User: The target is lysyl-tRNA synthetase from Rhodococcus wratislaviensis: MPKQTIVQYLDDLDGAELPDTTEPVLLGYEGTTYKLYLSDANQKKLATAVEKFIKDAETVSPAPARAGAVGSKSDAQNLVEQKGHTFAEVKKWALDKGTFKTAKGEPISDTAPRLSSEVWEQFADEHNL

The starting minibinder is: SDSDDADIILDLAKMIVDNVIKQKDPEKKKKGLALMPIFENLIKDNESALKKLKDLKKIAEKA

Predicted complex (target, then binder):
Amino acid sequence: MPKQTIVQYLDDLDGAELPDTTEPVLLGYEGTTYKLYLSDANQKKLATAVEKFIKDAETVSPAPARAGAVGSKSDAQNLVEQKGHTFAEVKKWALDKGTFKTAKGEPISDTAPRLSSEVWEQFADEHNL
Amino acid sequence: SDSDDADIILDLAKMIVDNVIKQKDPEKKKKGLALMPIFENLIKDNESALKKLKDLKKIAEKA
């Protein structure tokens, strides 16, 4: 029998119990992104509190994942793999395409243990993901 | 109005302080205190509200 784990989220403002399906809210400030678990009511309060400051603000991408983090997956990699494509498939495609370079301007090795987020992003774009 | 915006921010700060005191959890305290600078910046032009917020922050830090 597989092990069953019960996840309990607590609201980060008032400590109330939240459904186990709760999706986190991302809050960026001063170059740091905070993951907050909030009830619908507290999400609305936070949104109202910041509304006048963000209504004309330019939207930017979330802060990138830290460089060199082993085992970290980009959003693009997660999307591509969720659609059923394997790391080996994407690597072969990137090698066959031949346009991707390392930071030093060298071709990607066929033994590379990771692919850059650029590779995953372009794979997603070309395959309409 | 400025008063309504500040009241919402102070309400959120009071919720955090109450939760920090109630849970006595170092990680919840750390996360709650990380939100205080954001609130300070949002109401920085309201001197009265900012003073109240800083008093709440001190309470949370001592909990």
């Amino acid at each position: 029998m597989p092990k069953q784990t019960i996840v309990q989220y607590l609201d980060d403002l008032d400590g109330a119990e939240l459904p186990d399906t709760t999706e986190p809210v991302l809050l960026g400030y001063e170059g740091t992104t905070y993951k907050l678990y909030l009830s619908d009511a507290n999400q609305k309060k936070l949104a109202t509190a910041v509304e006048k400051f963000i209504k004309d603000a330019e939207t930017v991408s979330p802060a990138p994942a830290r460089a060199g983090a082993v085992g970290s997956k980009s959003d693009a990699q997660n999307l591509v793999e969720q659609k059923g494509h394997t790391f080996a498939e994407v690597k072969k495609w990137a090698l066959d395409k031949g346009t991707f370079k390392t930071a030093k301007g060298e071709p990607i090795s066929d033994t590379a243990p990771r692919l850059s987020s650029e590779v995953w992003e372009q794979f997603a774009d070309e395959h309409n993901l | 109005s400025d008063s309504d915006d500040a009241d919402i921010i102070l309400d959120l700060a009071k919720m955090i302080v109450d939760n920090v005191i109630k849970q006595k959890d170092p990680e919840k305290k750390k996360k709650g205190l990380a939100l205080m600078p954001i609130f300070e910046n949002l109401i920085k032009d309201n001197e009265s509200a900012l003073k109240k917020l800083k008093d709440l922050k001190k309470i949370a830090e001592k909990a």

Advisor: All structures and binding effects here are model predictions, not experimental measurements.

User: How does the binder fare with I8V+Q23M+K28D+K31Q?

Advisor: Ile8 rests on target Ala49, Gln23 grazes target Leu10 and Gly15, and both lysines form salt bridges with target Asp12. The design is far inferior by the score. No reliable pose emerges, perhaps because both bridges disappear and Asp28 brings a repelling charge.

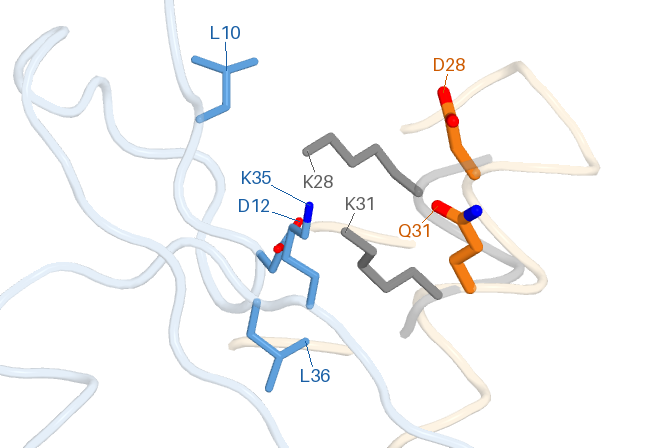
K31Q+K28D is overlaid on the earlier pose, with old side chains gray, new ones orange, and target residues, including Asp12 and Lys35, blue. The close-ups each come from a single predicted structure, whose polar contacts are dashed; the discussion ignores those that don't recur across predictions.

User: What about K28F+A34I?

Advisor: Lys28 pairs with target Asp12, and Ala34 touches target Tyr34. The combination is computed to be favorable and becomes the baseline. Phe28 lies against target Leu10 and Gly15, while Ile34 keeps the tyrosine contact. Either edit may bury more nonpolar surface.

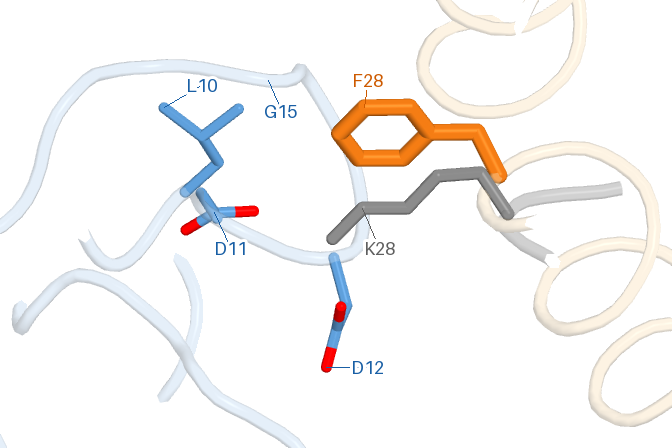
K28F appears beside target Leu10, Asp12 and Gly15.

User: And K30R+L35Y?

Advisor: Lys30 has no lasting target contact, while Leu35 meets target Leu36. These edits are predicted to be very harmful. The binder's placement becomes uncertain, possibly because tyrosine's bulk fits poorly in this context.

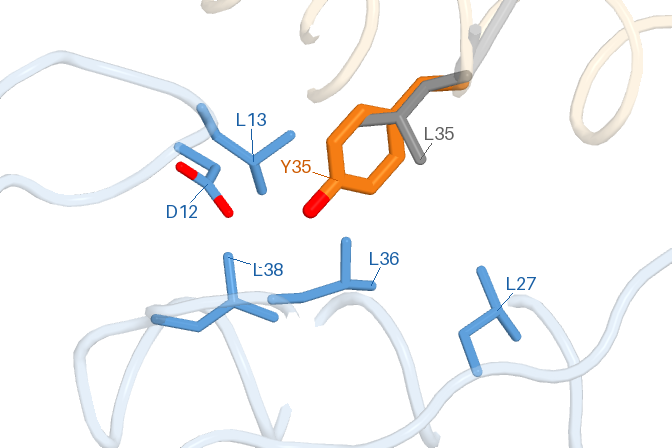
L35Y is shown with target Asp12, Leu13 and Leu36.

User: What does D5F+I34V do?

Advisor: Asp5 skims target Thr48, Ala49 and Lys52, and Ile34 contacts target Tyr34. The result is computed to be strongly unfavorable, with no dependable pose to explain why.

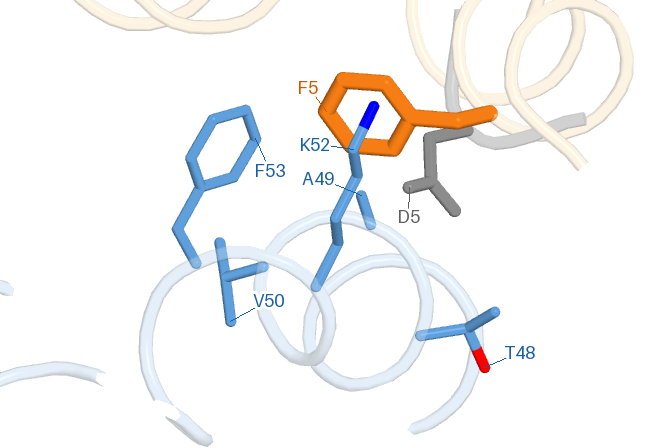
D5F appears near target Ala49, Lys52 and Phe53.

User: How about I8P+K30R+L35Y+P37N?

Advisor: Ile8 touches target Lys45, Thr48 and Ala49. Lys30 is free, Leu35 meets target Leu36, and Pro37 brushes target Tyr29. This design is far superior by the score and becomes the baseline.

Tyr35 hydrogen-bonds to target Asp12 and nestles against target Leu13 and Leu36, suiting a patch both polar and greasy. Pro8 keeps only target Ala49. Since K30R+L35Y alone fares badly, I8P, P37N or both make the difference, perhaps because moving a proline adjusts the helices.

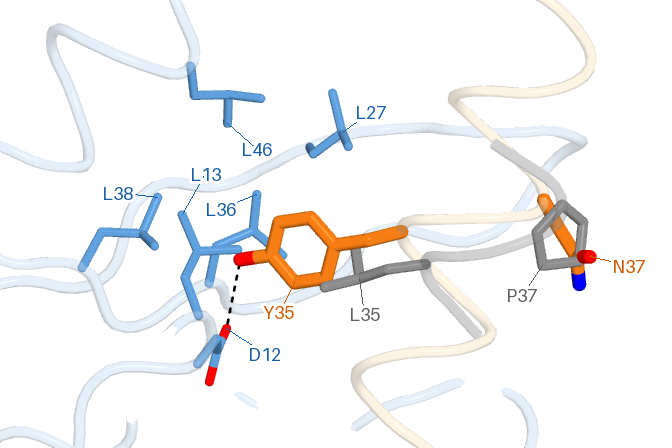
L35Y+P37N is drawn with target Asp12, Leu13 and Leu36.

User: What happens with I9F+I16V+K22M+K31Y?

Advisor: Ile9 contacts target Ala49 and Phe53, Ile16 meets target Leu13, Lys22 grazes target Asp14, and Lys31 pairs with target Asp12. The set is predicted to be very harmful. No clear pose remains, possibly through crowding at position 9 or the lost salt bridge.

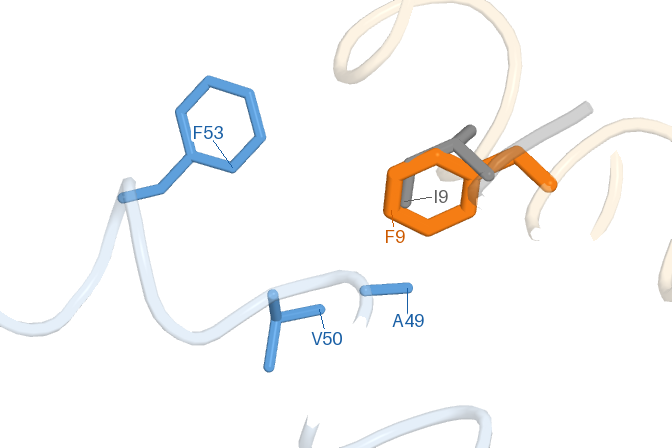
I9F appears with target Ala49, Val50 and Phe53.

User: And D5K+K31R+Y35L+N37M?

Advisor: Asp5 pairs with target Lys52, Lys31 and Tyr35 engage target Asp12, and Asn37 skims target Tyr29. The edits are predicted to be harmless but offer no gain, so the baseline stays. Arg31 preserves the salt bridge. New packing, Met37 against target Tyr29 and Lys5 against target Phe53, may offset losing Asp5's bridge and Tyr35's hydrogen bond.

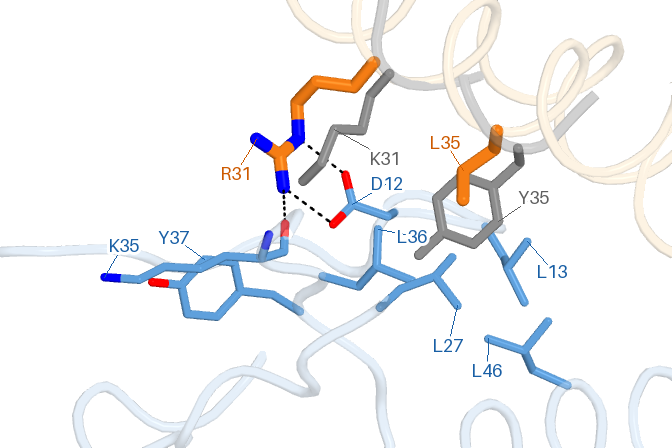
K31R+Y35L is shown beside target Asp12, Lys35 and Leu36.

User: What about I9F+M15R+K31E+N41S?

Advisor: Ile9 touches target Ala49 and Phe53, Met15 covers target Leu13 and Asp14, Lys31 pairs with target Asp12, and Asn41 meets target Tyr29. The design is far inferior by the score and cannot be placed reliably. Repulsion between Glu31 and target Asp12 may contribute.

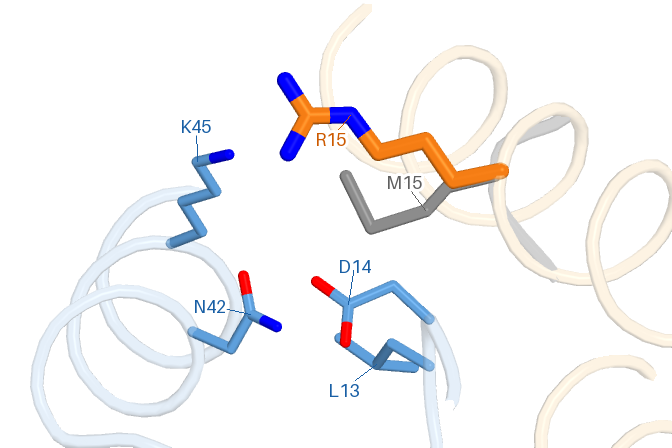
M15R is overlaid on the earlier pose near target Leu13, Asp14 and Lys45.

User: How does I34A+Y35L compare?

Advisor: Ile34 leans on target Tyr34, and Tyr35 spans target Asp12, Leu13 and Leu36. The pair is computed to be unfavorable. Ala34 still reaches the tyrosine, but Leu35 retains only target Leu36, suggesting that the smaller residues fill this patch less well.

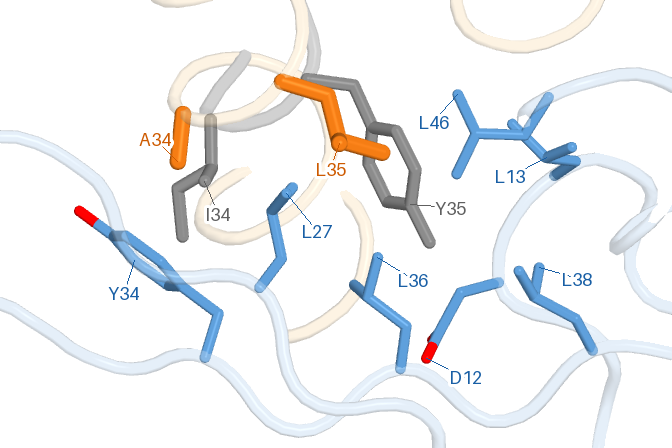
I34A+Y35L appears with target Asp12, Tyr34 and Leu36.

User: And Q23T+F28Q+I34A+Y35L?

Advisor: Beyond those same contacts at 34 and 35, Gln23 brushes target Asp14 and Gly15, and Phe28 covers target Leu10 and Gly15. This is predicted to be harmful. Gln28 hydrogen-bonds to target Asp12, apparently too little to replace the lost contacts.

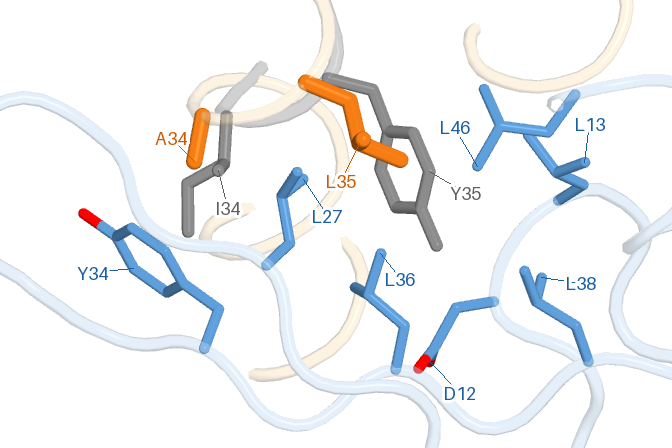
I34A+Y35L is drawn near target Leu27, Tyr34 and Leu36.

User: What does I9V+N19H+I38L+I43V do?

Advisor: Ile9 and Ile43 touch target Phe53, Asn19 meets target Leu13 and Asp14, and Ile38 contacts target Tyr29. The set is computed to be strongly unfavorable. With no trustworthy pose the cause is unclear, though side-chain shape may matter.

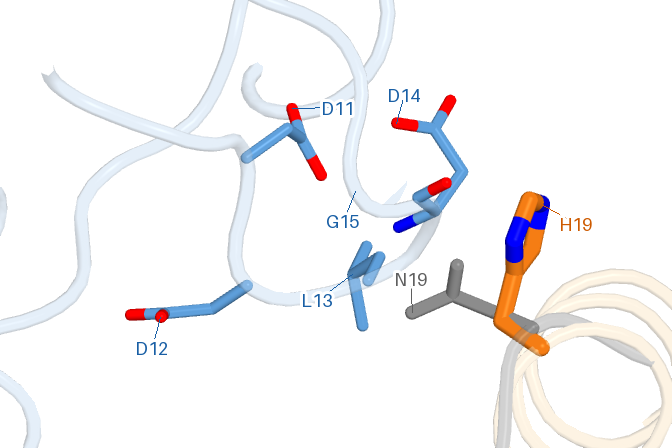
N19H appears beside target Leu13 and Asp14.

User: How about M15F+I16L+K22F+F28W?

Advisor: All four original residues lie along the target loop from Leu10 to Gly15, Lys22 only loosely. The design is far inferior by the score. It finds no convincing placement, perhaps because the larger rings crowd that loop.

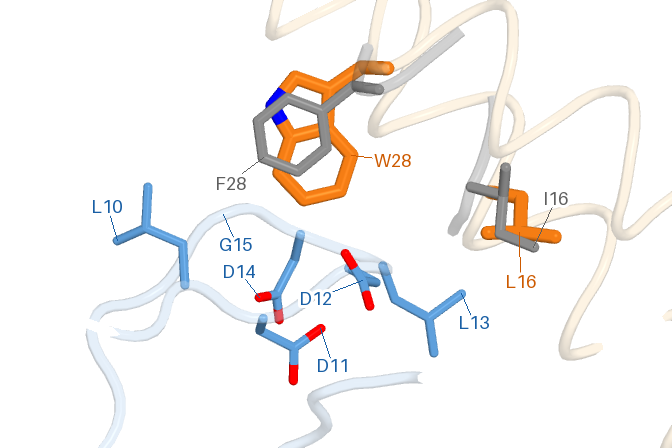
I16L+F28W is shown with target Leu10, Leu13 and Gly15.

User: And L12I+E27F+F28Q+Y35L?

Advisor: Leu12 contacts target Lys45, Leu46 and Ala49, Glu27 is free, and Phe28 and Tyr35 hold that same target loop. The edits are predicted to be harmful. Ile12 reaches target Leu13 and Gln28 hydrogen-bonds to target Asp11's backbone, but losing both rings' contacts probably outweighs this.

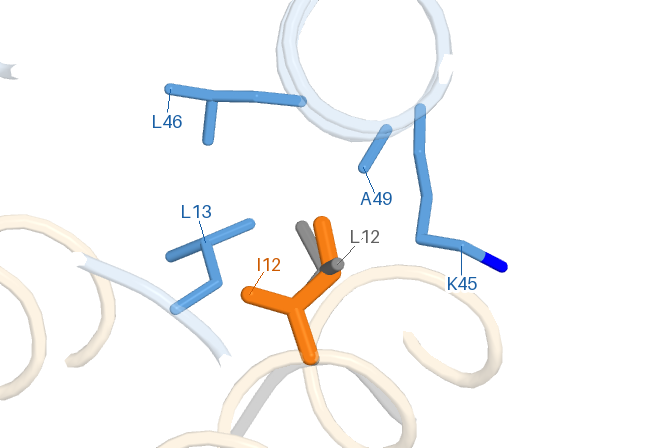
L12I appears among target Leu13, Lys45 and Leu46.

User: What happens with P8L+F28H+K31E+F39I?

Advisor: In order, the old residues touch target Ala49, Leu10, Asp12 and Leu46. The combination is computed to be highly unfavorable, leaving the pose unresolved. Charge reversal at 31 is again a suspect, though not isolated.

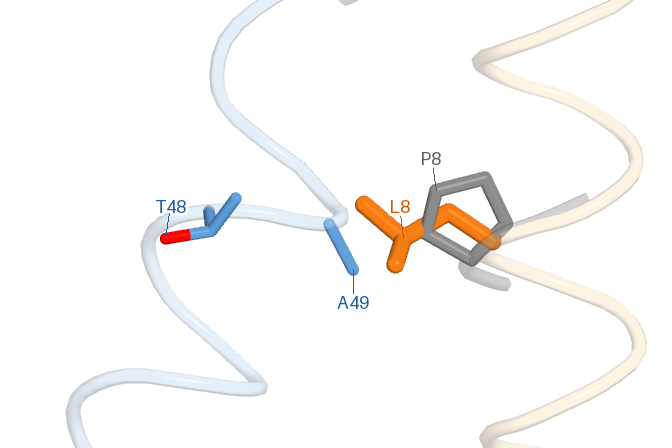
P8L is overlaid on the earlier pose beside target Thr48 and Ala49.

User: What about S3Y+K51R?

Advisor: Neither original residue steadily touches the target. The design is level by the score, so the baseline stays. Tyr3 merely grazes target Lys52 and Arg51 remains free, which likely explains the tie.

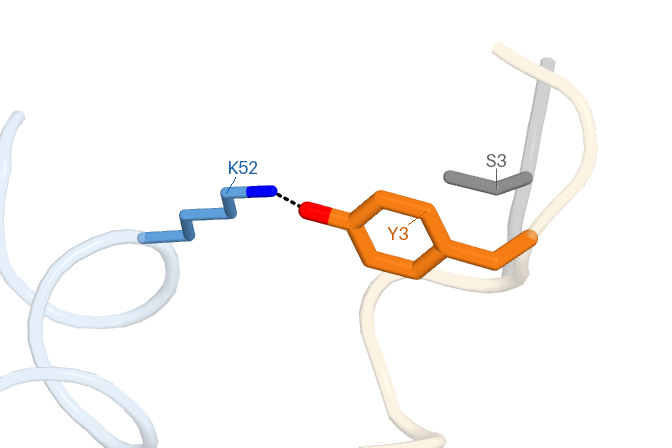
S3Y appears near target Lys52, with the old binder overlaid on the new pose.

User: And P8S+I34S?

Advisor: Pro8 sits on target Ala49, and Ile34 on target Tyr34. The pair is predicted to be very harmful. Ser8 keeps its contact, but Ser34 scarcely reaches the tyrosine, and Lys31 loses its hydrogen bond to target Lys35's backbone. Small polar side chains probably cover these nonpolar spots poorly.

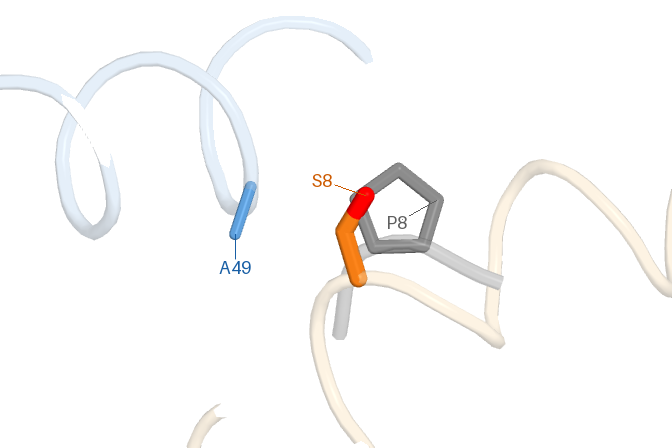
P8S is shown beside target Ala49.

User: How does D4A+L12V+E27S+K62N fare?

Advisor: Only Leu12 has steady contacts, with target Lys45, Leu46 and Ala49. The design is superior by the score and becomes the baseline. Val12 touches target Leu13 and Lys45, while the unchanged Arg30 now meets target Ala76 and Leu79 and forms a salt bridge with target Asp125. Removing nearby Glu27 might free that arginine, but no edit is isolated.

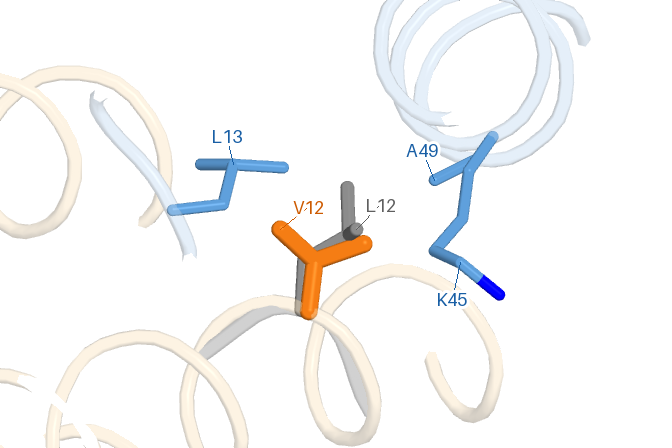
L12V appears near target Leu13, Lys45 and Ala49, with the old binder overlaid on the new pose.

User: And P8E+V12I+S27E+Y35L?

Advisor: Pro8 touches target Ala49, Val12 meets target Leu13 and Lys45, Ser27 is free, and Tyr35 hydrogen-bonds to target Asp12. The set is computed to be unfavorable. Glu8 gains a salt bridge with target Lys52, but Tyr35's bond and Arg30's contacts vanish, probably costing more.

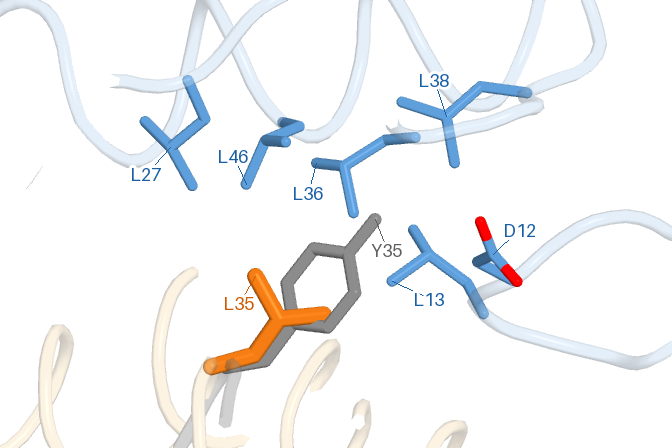
Y35L is drawn with target Asp12, Leu13 and Leu36.

User: Which design is best overall?

Advisor: The one carrying D4A+I8P+L12V+E27S+K28F+K30R+A34I+L35Y+P37N+K62N is far superior to the start by the score, with a confidently predicted interface: SDSADADPILDVAKMIVDNVIKQKDPSFKRKGLIYMNIFENLIKDNESALKKLKDLKKIAENA

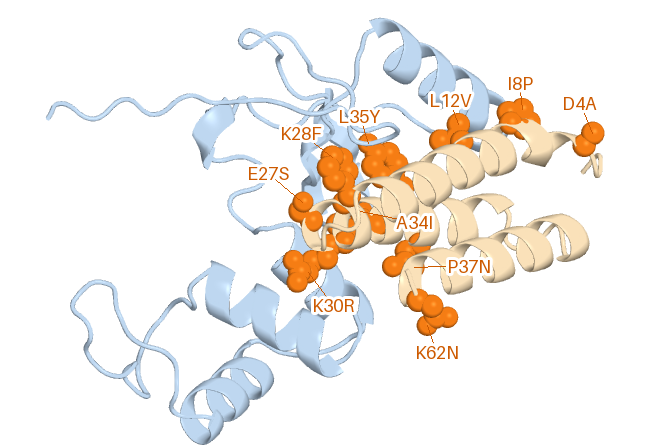
The final complex shows the target in pale blue, the binder in pale orange, and side chains differing from the start as orange spheres.

User: What does this target want from a binder?

Advisor: The predictions favor aromatic Phe28 and Tyr35 against the target's Leu10 to Gly15 loop, a positive residue at 31 facing target Asp12, and nonpolar Ile34 on target Tyr34. Binder positions 9, 12, 15, 16, 38, 39, 42 and 43 supply further hydrophobic packing, and Arg30 extends the interface to target Asp125. Context matters, since Arg30 and Tyr35 are favored only alongside Pro8 and Asn37.

The predictions disfavor combinations that remove the positive charge at 31, put serine at 8 and 34, or add bulky rings at 9 or 15. Because the edits come in groups, each single-position preference remains an inference.